The target is a serine-protein kinase from Roseivivax marinus, or possibly one domain of it.

Target sequence: MPPLDPNAAAPPEKRRTPLKLALEVAPDLTAIRDSVIELEDRLVAYGVATEAAGMSALTVAEALNNIVEHALRRHPAQGPIRVEALVRKARMRVVILDHGAPMPGLLPPAGRPLDLRVPHADLPEGGFGWFLIRALTSRLDYRRRGTENRLRFEIDLDAAAHAAPVA

Starting minibinder: NKPSKIKKIYKFLYDGKKSELFEFLREVFGGSPEYELLLRNDDDEDLDEEEKEIKEEAKKEVRKAVAKMARSTRKELKEELEELEKE

All structures and binding changes here are a model's predictions, not measurements.

The first mutant carries K59E, reversing a charge in the binder's third helix. The model cannot place the starting design reliably, so K59 has no known partners. The predicted interface is likely worse than the starting one. The mutant has no settled position either, leaving no contacts to explain the drop, and the start remains the incumbent.

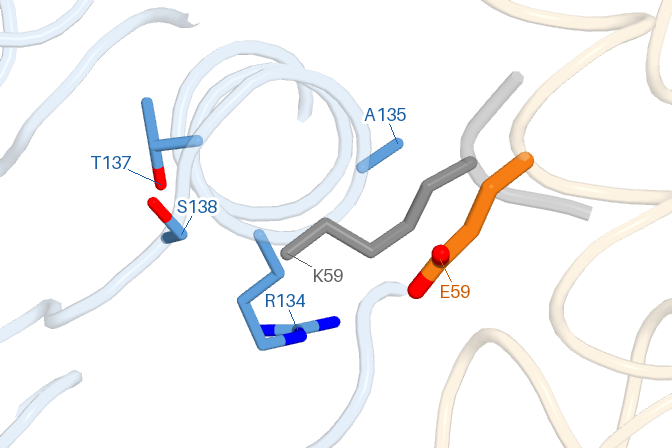
K59E near target R134, A135, T137 and S138, with the old side chain gray, the new one orange and target residues blue. These views use one predicted model apiece and draw its polar contacts as dashes; the text follows the consensus of the predictions, so the two can differ.

Next come R63Q and K78R, also in the third helix, where neither old residue has contacts we can trust. The pair seems to do nothing for predicted binding. The placement is still uncertain, and neither swap is kept.

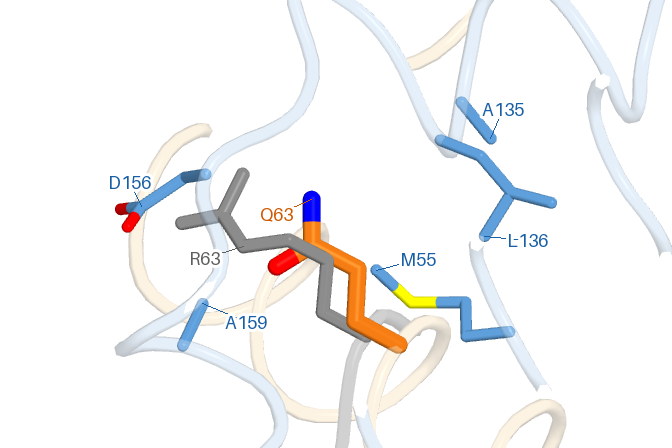
R63Q with target M55, A135, L136, D156 and A159.

R63Q returns, this time with K7D and K18R in the first helix, again at positions with no assigned partners. Together they favor predicted binding, and this mutant becomes the incumbent. Now there is a complex to read. Binder D7 lies against target L29 and T30, hydrogen-bonds to T30 and forms a salt bridge with R33. Binder R18 pairs with target E62 and rests on F128, while binder Q63 sits on target M55 and L136. An acid should suit the target's R33 better than a lysine would, and arginine offers both a charge for the glutamate and a flat face for the ring. R63Q was not enough in the previous mutant, so the first-helix swaps probably matter, though I can't separate them.

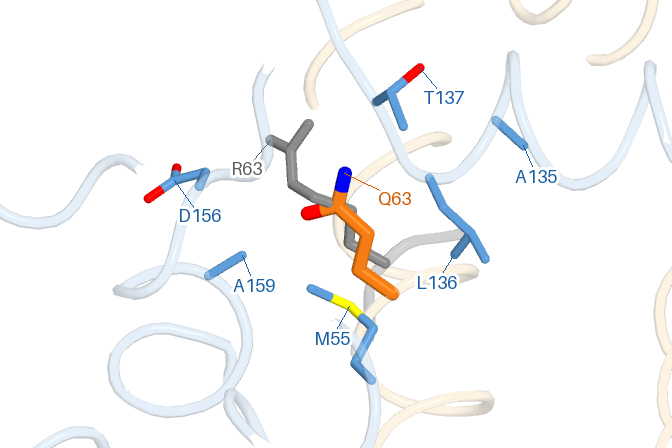
R63Q among target M55, A135, L136, T137, D156 and A159.

Y14L and R74S shrink two interface residues. Binder Y14 covers target L58, A61 and E62 and hydrogen-bonds to E62 and N65, and binder R74 bridges to target E40 and D41. The modelled interface is likely equal to the incumbent's, which stays. L14 only grazes target L58, S74 meets target I37, and binder R71 lets go of target E51. In exchange, the binder's S72 and the backbone of its T73 hydrogen-bond to target E40, and its L25 reaches target L116. These gains may offset the losses.

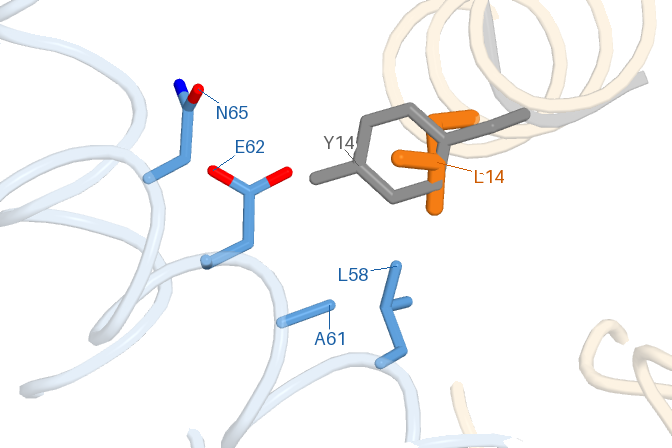
Y14L beside target L58, A61, E62 and N65.

The following mutant combines L25I, R40W and R74K. Binder L25 lies on target F128 and F131, R40 is a loop residue with no lasting contact, and R74 holds the two target acids. The swaps seem to hurt predicted binding badly, and the model can no longer place the binder. Since position 74 has already tolerated serine, I suspect the branched isoleucine fitting poorly against the rings, or the bulky tryptophan, but neither is tested alone.

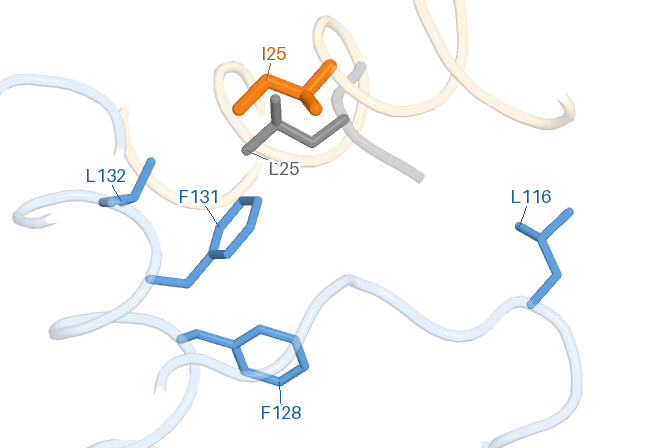
L25I with target L116, F128, F131 and L132.

Q63N removes one methylene from the binder side chain resting on target M55 and L136. This swap strongly disfavors binding in the prediction, and no reliable complex remains. The amide is preserved, so reach is the likely problem: asparagine may be too short to lie along those hydrophobic residues and still put its polar end somewhere useful.

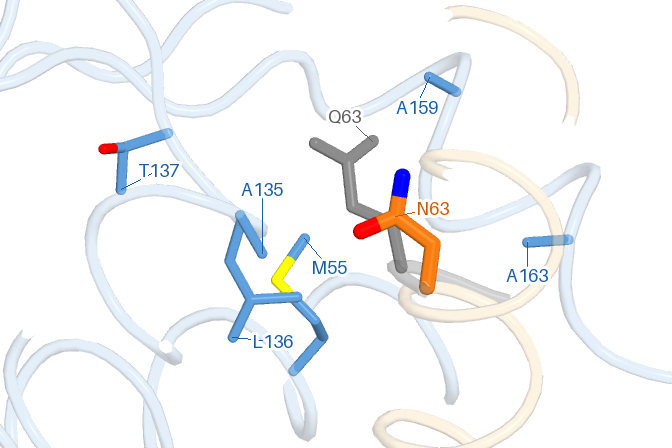
Q63N with target M55, A135, L136, T137, A159 and A163.

Then come L21F, G30Y and E36N. Binder L21 touches target L132, G30 sits in a loop without a regular partner, and E36 leans on target P113. The computed interface is likely worse than the incumbent's, and the placement becomes uncertain. Phenylalanine could crowd the target's L132, or losing glycine could strain the binder's loop, but there are no contacts to decide the matter.

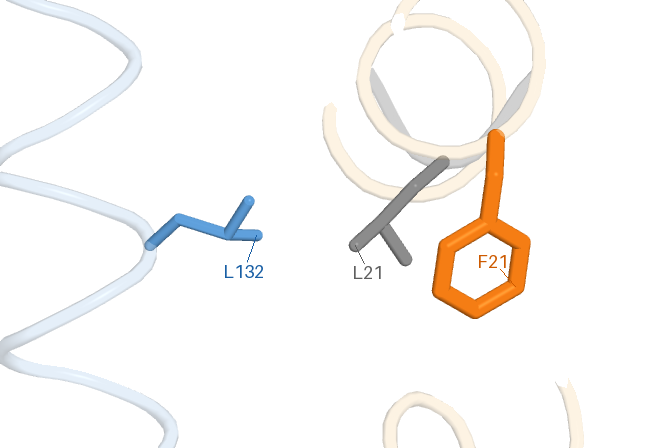
L21F near target L132, with the mutant superimposed on the earlier design's pose.

L39V alters a second-helix leucine that sits against target P113 and F131. The change seems to hurt predicted binding, again leaving no dependable complex. Valine is shorter and branches next to the backbone, so it probably reaches this surface less well, and it is also a poorer helix former.

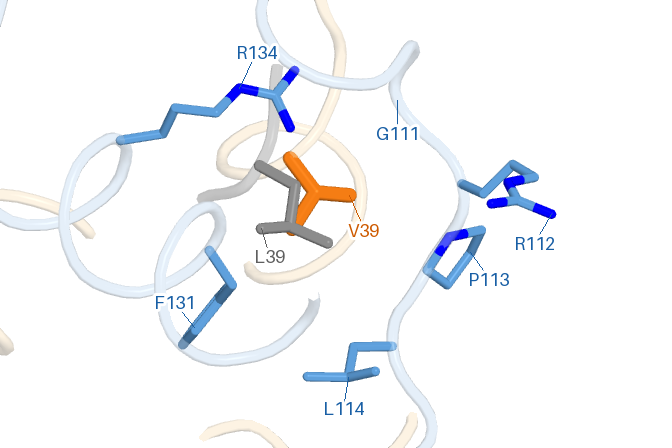
L39V with target G111, R112, P113, L114, F131 and R134.

Another mutant brings together P3A, E36R and A67V. Binder P3 makes no consistent contact, E36 touches target P113, and A67 touches target E51. The combination disfavors modelled binding and is set aside. A3 remains free, and R36 loses touch with the target. V67 spreads over target E51, M55 and A163, while binder V62 and M69 pick up target A135 and L58. The added contacts evidently don't make a better fit, and they don't reveal which swap is responsible.

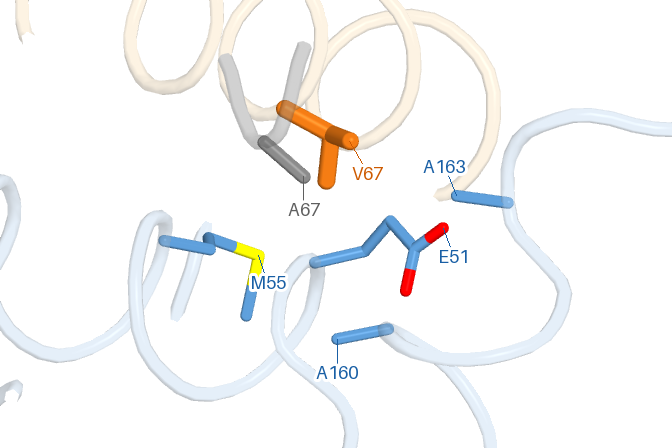
A67V with target E51, M55, A160 and A163.

Now consider L25H, L38Q and D42P. Binder L25 and L38 both lie on target F131, with L25 also on F128. In a binder loop, D42 touches target S138 and hydrogen-bonds to the backbone of R139. The predicted interface is likely far worse than the incumbent's, with no trustworthy placement. Putting two polar side chains on an aromatic patch is a plausible cause, although proline also removes a hydrogen-bonding side chain and constrains the loop.

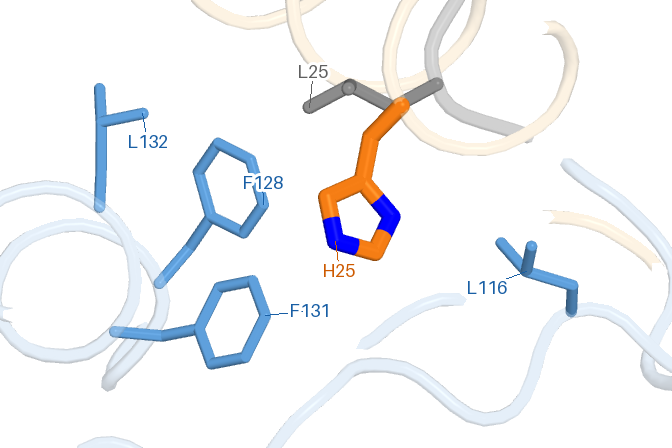
L25H with target L116, F128, F131 and L132.

Y35F and L39Q arrive together with K78R. Binder Y35 covers target P113, L114, L116 and F131 and hydrogen-bonds to the L114 backbone. Binder L39 touches target P113 and F131, and K78 has no stable partner. The swaps seem to help predicted binding, and all three enter the incumbent. F35 keeps target L114, L116 and F131, while Q39 contacts target P113, L114 and F131 and takes over the backbone hydrogen bond. R78 stays free. The two interface positions appear to have traded jobs, and glutamine has the length that valine lacked, but no one swap can claim the gain.

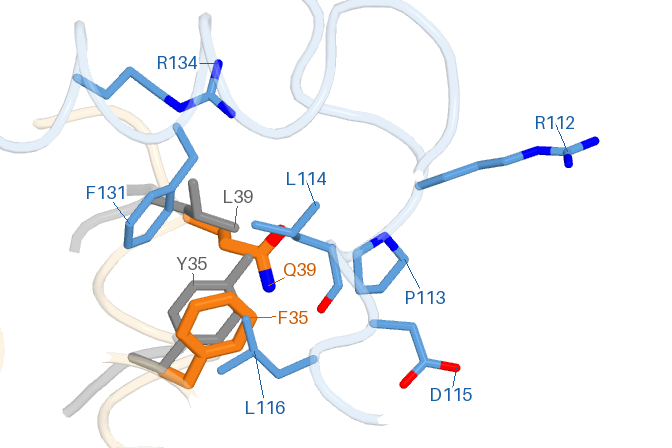
L39Q and Y35F with target R112, P113, L114, D115, L116, F131 and R134.

L38R and D42G revisit binder L38, on target F131, and D42, which now only brushes target T137 and S138. The pair strongly disfavors computed binding, and the binder loses its defined position. Both mutants that make position 38 polar have fared badly, which suggests that the target's F131 needs a hydrophobic neighbor there. Both also remove binder D42, however, so the loop may share the blame.

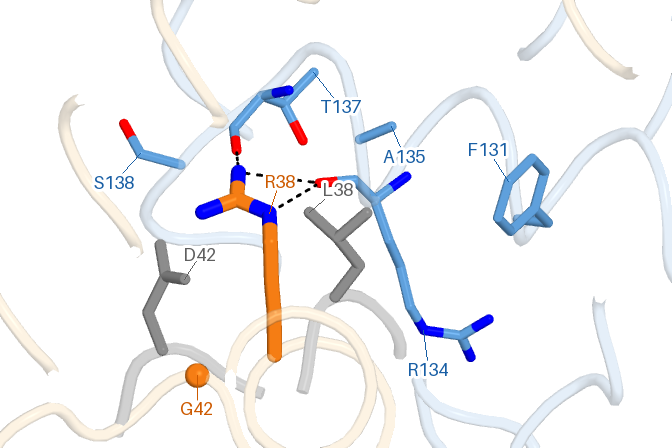
L38R and D42G with target F131, R134, A135, T137 and S138.

K17L and K86A replace two binder lysines, neither in sustained contact with the target. The predicted interface is likely far better than the incumbent's, and both swaps are carried forward. L17 now sits on target L58, while A86 still touches nothing. Binder R18 loses its packing against target E62 but retains the salt bridge. The new leucine-to-leucine contact is the natural explanation, since it covers hydrophobic surface the lysine left unused, though K17L is not tested alone.

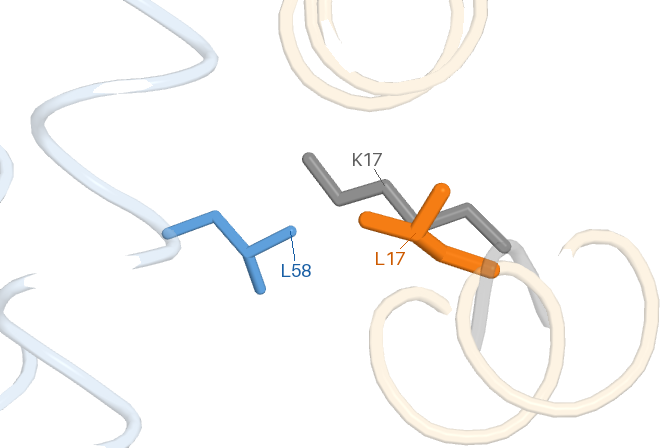
K17L beside target L58.

Q39L restores the original leucine, alongside V66T. Binder Q39 touches target P113, L114 and F131 and bonds to the L114 backbone, and binder V66 lies on target M55 and L136. The pair seems to make no difference to predicted binding, so the incumbent stands. L39 keeps only target F131, whereas T66, shaped much like valine, keeps both partners. Binder R18 packs against target E62 again, and binder L21 slips off target F128. The glutamine's hydrogen bond therefore looks dispensable, at least in this combination.

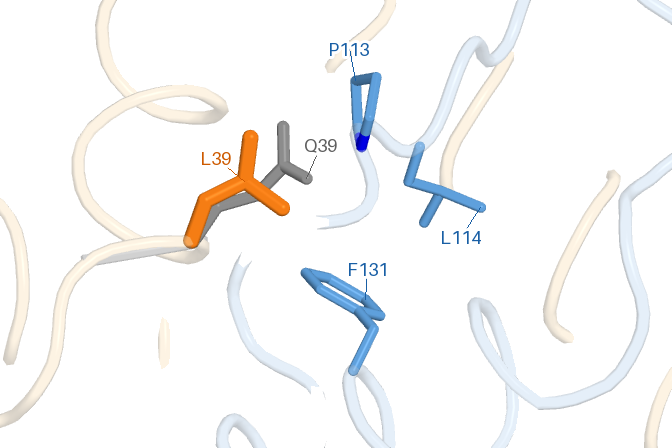
Q39L with target P113, L114 and F131.

L17F, R18P and K64A change binder residues that touch, respectively, target L58, target E62 and F128, and target H162. Together they strongly disfavor predicted binding. F17 still meets target L58 and A64 meets target A163, but P18 lies on target H120 and F128 with no salt bridge. Binder D7 and S19 lose their hydrogen bonds to target T30 and H120, and binder L25 leaves target F128. New contacts from binder Y14 to target N65 and binder Q63 to target A159 don't compensate. Losses spread along the first helix would fit a proline distorting it, though the other swaps may contribute.

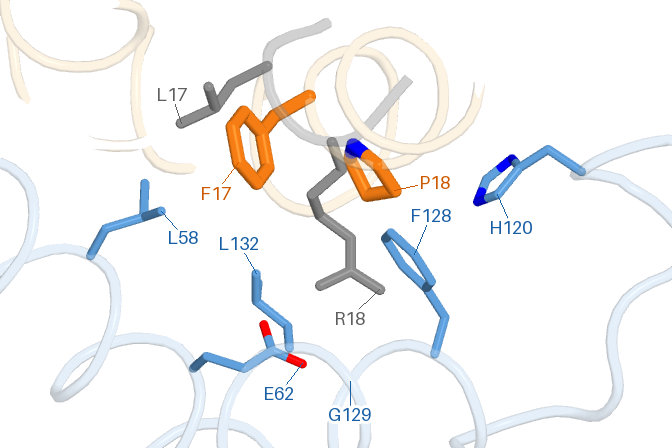
R18P and L17F with target L58, E62, H120, F128, G129 and L132.

P3E changes a proline at the start of the binder's first helix that has no regular target partner. The modelled interface is likely better than the incumbent's, and the swap is kept. E3 forms a salt bridge with target R33, joining binder D7 on that arginine. The alanine tried here earlier, among other swaps, made no contact, so the charge is the probable benefit.

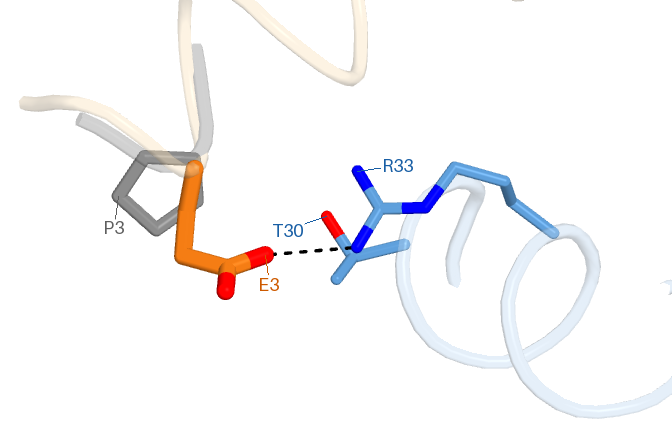
P3E with target T30 and R33.

This mutant is the best of the run, with a confidently modelled interface and far better predicted binding than the start. It carries P3E, K7D, K17L, K18R, Y35F, L39Q, R63Q, K78R and K86A.

Final sequence: NKESKIDKIYKFLYDGLRSELFEFLREVFGGSPEFELLQRNDDDEDLDEEEKEIKEEAKKEVQKAVAKMARSTRKELREELEELEAE

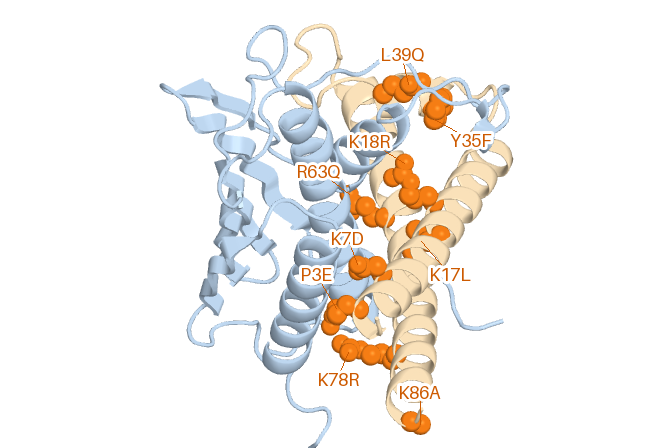
The whole final complex, with the target pale blue, the binder pale orange and side chains that differ from the start as orange spheres.

The predictions favor a binder that covers the target's L114, L116, F128, F131 and L132 with hydrophobic side chains, here L21, F22, L25, F35 and L38. They also favor a leucine at binder position 17, joining Y14 on target L58. Binder position 39 takes glutamine or leucine, and position 63 does best with glutamine, which in the final model lies on target M55 and L136 and hydrogen-bonds to the A135 backbone. Beside it, position 66 accepts valine or threonine.

Around that core, the models prefer matched charges: acids at binder positions 3 and 7 for target R33, and arginine at 18 for target E62 and F128. Binder R71 and R74 pair with target E51, E40 and D41, but those bridges look more negotiable. The clearest things to avoid are shortening position 63 to asparagine or position 39 to valine. On the weaker evidence of combined swaps, the predictions also argue against polar residues at binder positions 25 and 38, and against proline within the first helix at 18.